The target is a DUF305 domain-containing protein from Azospirillaceae.

Target sequence: MVTAVHQGTQAHQGMMQRGLMSNSPGSQAMMGAMQKMQQSMIAQPMTGDIDHDFASMMRKHHRGAVDMARAELQNGRDPEFQKMARKIITDQEKEIRQLDRWLARHPGKPPQS

Starting minibinder sequence: SSFSSPAFSFIARAFASSSMFGEALLKKFEELEKDDEVKALAKSVDEGDSEALGKLMKVFAQAEFEVFQSL

Predicted structure:
Amino acid sequence: MVTAVHQGTQAHQGMMQRGLMSNSPGSQAMMGAMQKMQQSMIAQPMTGDIDHDFASMMRKHHRGAVDMARAELQNGRDPEFQKMARKIITDQEKEIRQLDRWLARHPGKPPQS
Amino acid sequence: SSFSSPAFSFIARAFASSSMFGEALLKKFEELEKDDEVKALAKSVDEGDSEALGKLMKVFAQAEFEVFQSL
């Protein structure tokens, strides 16, 4: 008989855990994509050309949005979210191509700093 | 669902339209525009300030992260 077990855990009230939003592979993939996007946008140097700075920041955001939508397609099960994810990928990849073409036509600002 | 700053509105809609959580994002962004510091950034962006644009978009990225964490 295990007599001491009940004593050691009575204060826990059912051993509750909070904040375990990332305990599945799909949730971890989504969180990783979001964090990567945020870090890349935070690290983006500003050139002082507002059109170039807008294009480069939006491209980073759109790449992250696609990565998050791909995580839903690979790991999610909800038909509505899967449909939304496919539309996001289609629309955002178009915009990424437009931004990339614009950036290619407006190359190279001075090195960052 | 209306934002007072053109630049703020444009960025908010771009972020929301690229997200499966667009409605939650728009609600968060409506709260953001009430903040005086955010209002000042948005006004500066509307006037063509690229450094303010960078700061404003980083505020949006942080807000998006917070919404995602709360889901």
């Amino acid at each position: 008989m295990v007599t001491a077990v009940h004593q050691g855990t009575q204060a826990h009230q059912g051993m509750m855990q909070r904040g375990l939003m990332s305990n599945s592979p799909g949730s971890q993939a989504m969180m990783g994509a979001m964090q990567k996007m945020q870090q890349s946008m935070i690290a983006q140097p500003m050139t002082g050309d507002i059109d170039h700075d807008f294009a480069s920041m939006m491209r980073k955001h759109h790449r992250g949005a696609v990565d998050m939508a791909r995580a839903e397609l690979q790991n999610g099960r909800d038909p509505e979210f899967q449909k939304m994810a496919r539309k996001i990928i289609t629309d955002q990849e178009k915009e990424i191509r437009q931004l990339d073409r614009w950036l290619a036509r407006h190359p190279g600002k001075p090195p960052q700093s | 669902s209306s934002f007072s700053s053109p630049a703020f509105s444009f960025i908010a809609r771009a972020f929301a339209s690229s997200s499966m959580f667009g409605e939650a994002l728009l609600k968060k962004f409506e709260e953001l525009e009430k903040d005086d510091e955010v209002k000042a950034l948005a006004k500066s962006v509307d006037e063509g300030d690229s450094e303010a644009l960078g700061k404003l978009m980083k505020v949006f990225a942080q807000a998006e992260f917070e919404v995602f964490q709360s889901l």

All structures and binding outcomes here are computed predictions, with no measurements behind them.

Trial 1 makes the substitution M20->K in a binder loop, where the methionine nestles against target M30, E72 and M84. Predicted binding is greatly weakened relative to the starting sequence, which remains the working design. The variant cannot be placed on the target with confidence. A likely reason is that lysine brings a charge into a largely nonpolar site, at a cost that nearby target E72 does not offset.

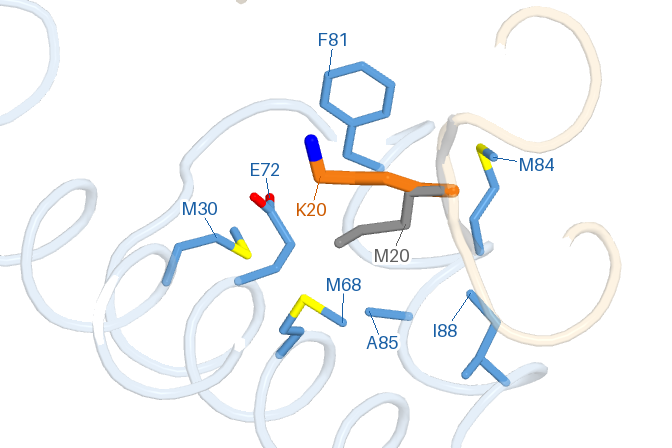
M20->K laid onto the earlier design's pose near target M30, E72 and M84, with the old side chain gray, the new one orange and target residues blue. Dashes in these pictures mark polar contacts in a single prediction; some don't hold up in repeat predictions, and the text doesn't count them.

Trial 2 pairs F10->W in binder helix 1 with F65->N in helix 4. F10 touches target F54, while F65 lies across target M31, M34, Q35 and Q38. Computed binding is essentially unaltered, and neither substitution is kept. W10 finds no stable partner, and N65 retains only target M34 and Q38. The lost contacts may contribute little, although the pair does not separate the two effects.

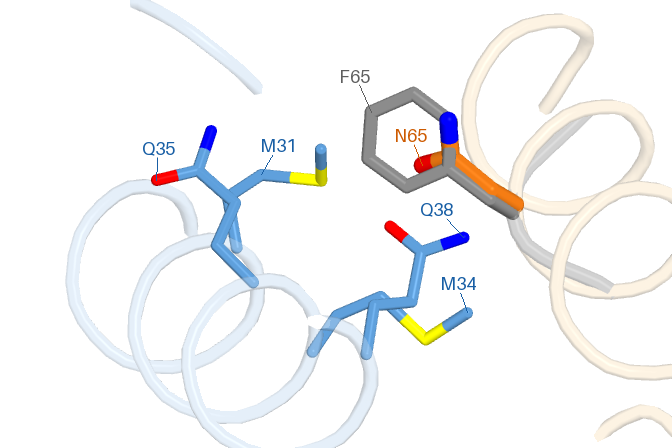
F65->N beside target M31, M34, Q35 and Q38.

Trial 3 tests F15->M in helix 1, where the ring rests on target M41 and H61. The predicted effect is about neutral, so F15 stays. The methionine keeps target H61 and loses M41, suggesting that a flexible nonpolar chain can stand in for the ring here.

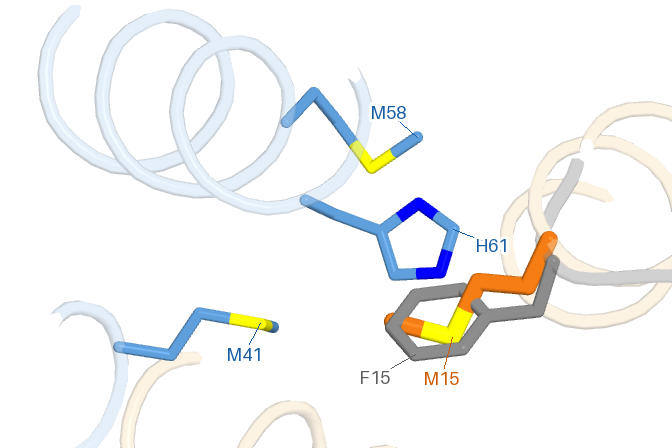
F15->M with target M41, M58 and H61.

Trial 4 makes A14->L, also in helix 1, where alanine only grazes target M58 and H61. The prediction is weakened binding relative to the working design, and A14 stays. Leucine reaches target F54 and M58, and binder F21 gains a contact with target F81. These added contacts do not explain the loss, though the larger side chain may crowd the helix against the target.

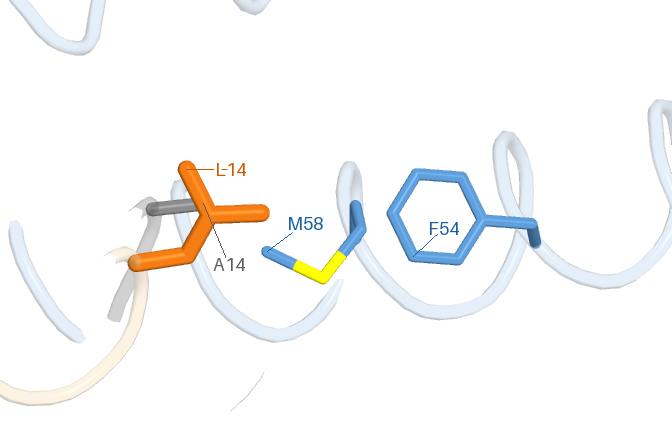
A14->L next to target F54 and M58.

Trial 5 introduces L53->K in helix 4, replacing a leucine that sits against target D53 and F54. Weaker binding is computed, and the substitution is dropped. Lysine touches target I50 and F54 but forms no salt bridge with D53. Binder M57 gains target F54, while binder K58 gains target M57 and a hydrogen bond to the target Q44 backbone. Placing an unpaired charge between nonpolar side chains probably costs more than these gains return.

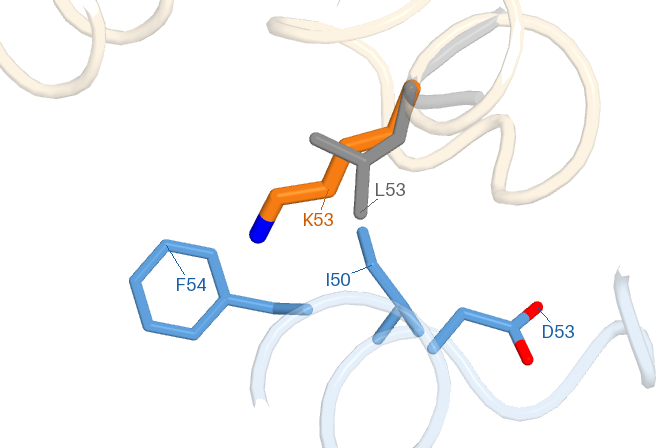
L53->K among target I50, D53 and F54.

Trial 6 combines L53->Q and E64->D in helix 4. L53 contacts target D53 and F54, and E64 leans on target M34 while hydrogen bonding to H61. The pair is predicted to be unfavorable and is set aside. Q53 touches target I50 and bonds to its backbone, and D64 keeps both of the glutamate's partners. Binder S50 trades its hydrogen bond to target D53 for one to the G48 backbone, and binder M20 loses target M30. Either substitution could be responsible.

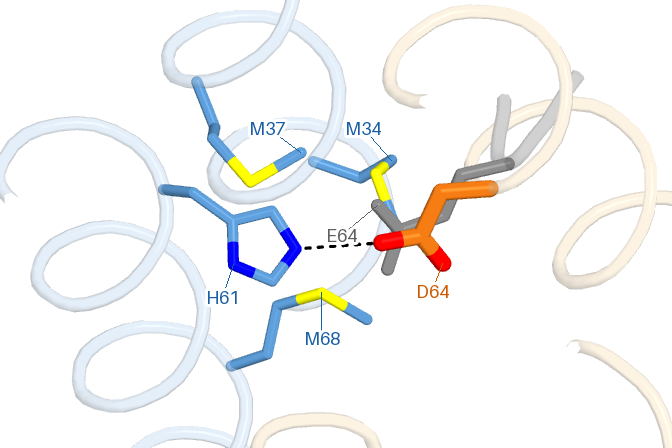
E64->D, one of the paired substitutions, with target M34, M37, H61 and M68.

Trial 7 joins M20->K with F65->M. The loop methionine contacts target M30, E72 and M84, and the helix 4 ring covers target M31, M34, Q35 and Q38. Modelled binding is greatly weakened relative to the working design, which stands. No reliable bound arrangement emerges. Since M20->K did the same alone, it is probably enough to account for the result, and we learn little about position 65.

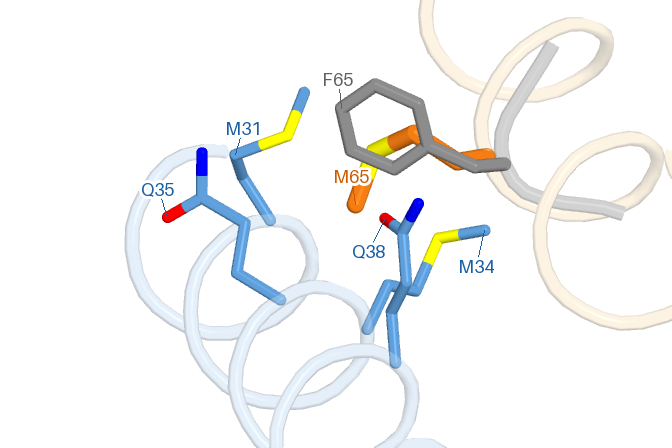
F65->M near target M31, M34, Q35 and Q38.

Trial 8 takes E64->D alone, shortening by one carbon the side chain that meets target M34 and H61. The computation gives weaker binding, so E64 stays. Aspartate still touches target M34 but lacks the hydrogen bond to H61. Glutamate's longer reach probably suits this gap better. Aspartate did make the bond in trial 6, so it can span the distance, though perhaps only with adjustments elsewhere.

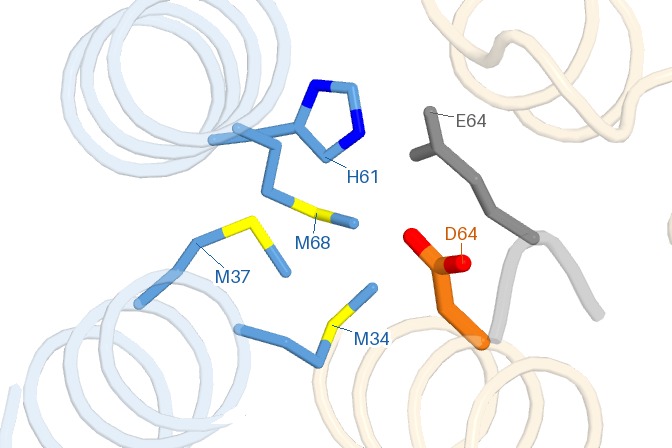
E64->D alone, with target M34, M37, H61 and M68.

Trial 9 makes S17->R in helix 1, where serine just brushes target I88 and Q92. The substitution is predicted to be favorable, and R17 enters the working design. Arginine forms a salt bridge with target E95. Its length and positive charge appear to recruit a partner beyond serine's reach without sacrificing contacts elsewhere.

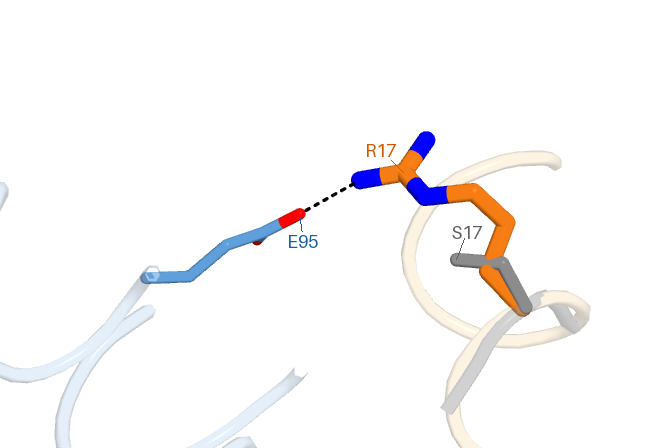
S17->R and target E95.

Trial 10 puts M20->P into the design now carrying R17, replacing the loop side chain that meets target M30, E72 and M84. Predicted binding is greatly weakened relative to the working design, and M20 stays. Proline touches only target I88, while binder F15 picks up target M41. The short ring probably cannot fill the space methionine occupied, and it may also restrict the loop's shape.

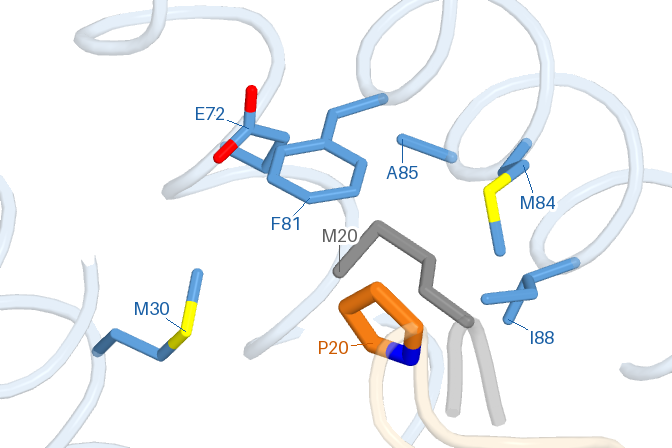
M20->P amid target M30, E72, M84 and I88.

Trial 11 makes K58->W and Q69->F in helix 4. K58 lies against target I42 and hydrogen bonds to its backbone, whereas Q69 scarcely reaches target M21 and M31. Much weaker binding is computed, and both substitutions are discarded. W58 contacts target Q38 and I42 without the backbone bond, and F69 meets target M15, M30, M31 and M34. The binder shifts: its E37 and F65 reach target V2 and H12, respectively, and its S50 swaps packing against target I50 for a backbone hydrogen bond. The two bulky rings may push the binder into a poorer fit, but their effects cannot be separated.

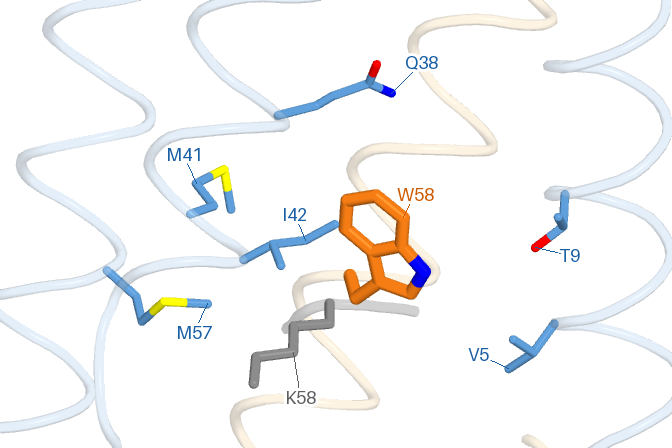
K58->W with target Q38, M41, I42 and M57.

Trial 12 couples S18->T in helix 1 with F68->V in helix 4. In the working design, S18 hydrogen bonds to target Q92, and F68 touches target M30, M31 and M34. Essentially no effect is predicted, and the pair is not adopted. T18 touches target Q92 without the bond, V68 keeps only target M31, and binder M20 gains target A85. The losses may be minor or may be offset by that gain.

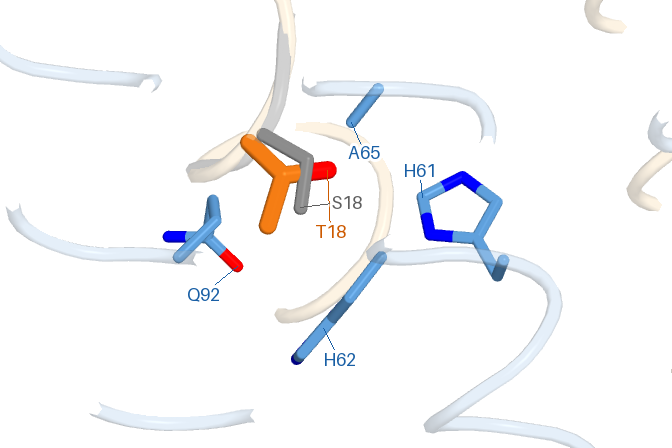
S18->T near target H61, H62, A65 and Q92.

Trial 13 makes S50->R and K58->R in helix 4. S50 fits against target G48 and I50 and hydrogen bonds to D53, while K58 touches target I42 and bonds to its backbone. The binding prediction is greatly weakened relative to the working design, so neither is kept. R50 retains only target G48. R58 still touches target I42 and bonds to the backbones of M41, I42 and Q44, and binder M57 gains target F54. Losing the small serine's close fit is a plausible cause, though neither substitution is tested alone.

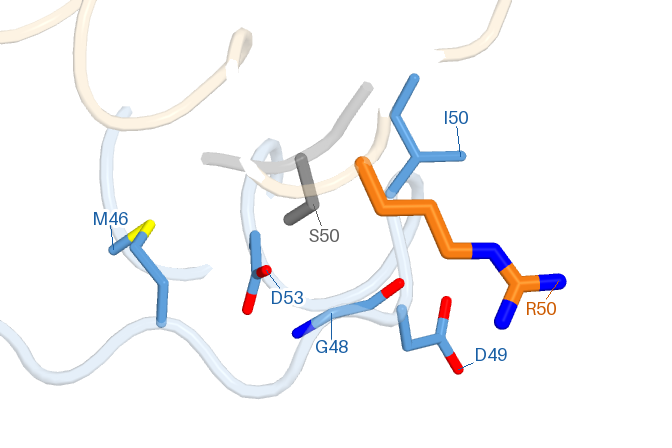
S50->R beside target M46, G48, D49, I50 and D53.

Trial 14 changes two helix 4 neighbors, E64->R and F65->L. E64 engages target M34 and H61, and F65 spans target M31, M34, Q35 and Q38. Computed binding is much weaker, and the working design stands. R64 still hydrogen bonds to target H61 but rests on M37, and L65 keeps only target M34. Binder M20 gains target F81, but binder K58 loses its bond to target I42, A61 loses target M41, and F68 loses target M30. A longer, oppositely charged residue at 64 may unsettle the helix, although the leucine could contribute too.

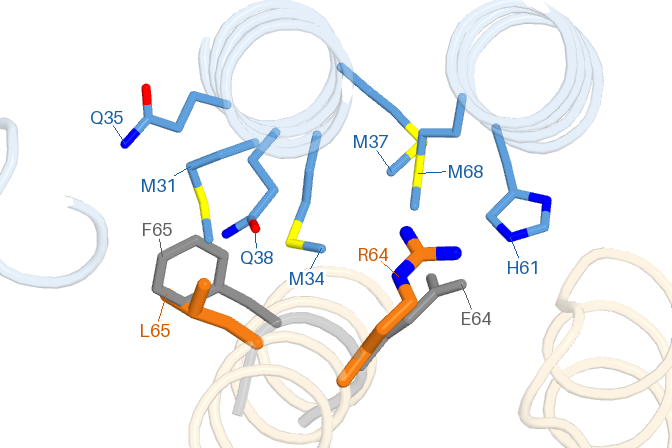
E64->R and F65->L with target M31, M34, M37, Q38 and H61.

Trial 15 combines S44->A in helix 3 with F65->K in helix 4. S44 has no lasting contact with the target, while F65 covers target M31, M34, Q35 and Q38. The pair is predicted to be favorable, and both join the working design. A44 likewise has no stable target partner, K65 touches only target M34, and binder Q69 now rests on target M31. The contacts do not clearly explain the gain. Alanine may stabilize its helix, and lysine may suit a partly exposed position, but neither can be credited alone.

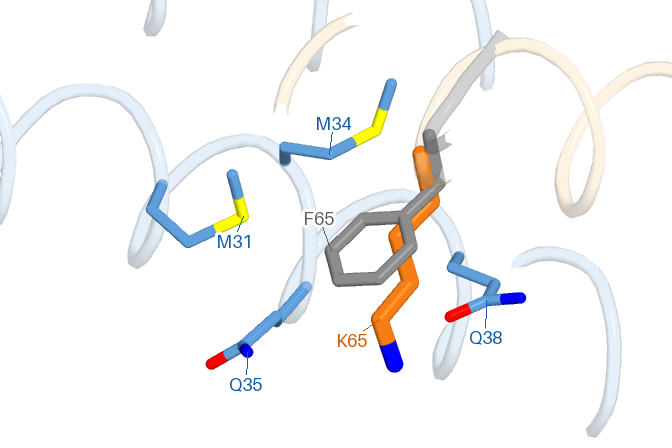
F65->K alongside target M31, M34, Q35 and Q38.

Trial 16 tries M20->P in this updated design, where the loop methionine contacts target M30, E72, F81 and M84. Predicted binding is greatly weakened relative to the working design, and M20 is retained. The variant has no dependable placement on the target, suggesting that the accepted substitutions have not relieved the need for this side chain.

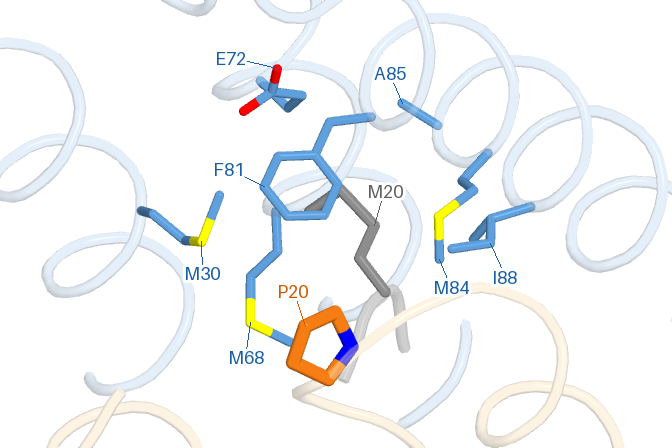
M20->P laid onto the earlier design's pose, with target M30, E72, F81 and M84.

The best design overall carries S17->R, S44->A and F65->K. It is predicted to bind far better than the starting design, and its interface is modelled with confidence.

Final sequence: SSFSSPAFSFIARAFARSSMFGEALLKKFEELEKDDEVKALAKAVDEGDSEALGKLMKVFAQAEKEVFQSL

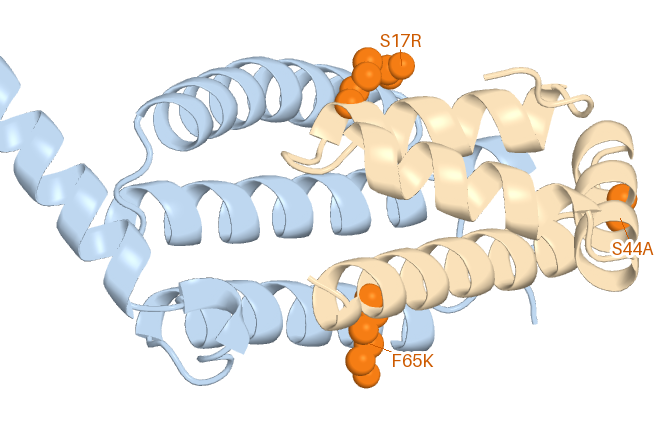
The whole final complex, with the target pale blue, the binder pale orange and the substituted side chains R17, A44 and K65 as orange spheres.

For this target, the predictions favor a binder that covers a methionine-rich surface with nonpolar side chains and adds a few well-placed polar contacts. The clearest preference is for long, flexible, nonpolar methionine at binder position 20, against target M30, E72, F81 and M84. Arginine is favored at 17 to pair with target E95, and glutamate is favored over aspartate at 64 to reach target H61. Near target F54 and M58, small alanine is preferred to leucine at 14, and nonpolar leucine to lysine at 53. Paired substitutions give less direct support for keeping small, polar S50 by target D53 and K58 by target I42, and for adopting A44 with K65. Binder F21, M57, A61 and Q62 also line the modelled interface, but their preferences are untested.

The aromatic rings at binder positions 10, 15, 65 and 68 appear more replaceable, though only 15 is changed alone. The predictions argue strongly against lysine or proline at 20, and against the combinations of aromatic rings at 58 and 69, arginines at 50 and 58, and arginine at 64 with leucine at 65. Several disfavored variants gain contacts, so a new contact is expected to help only when the side chain's size and charge suit its site and the rest of the interface stays seated.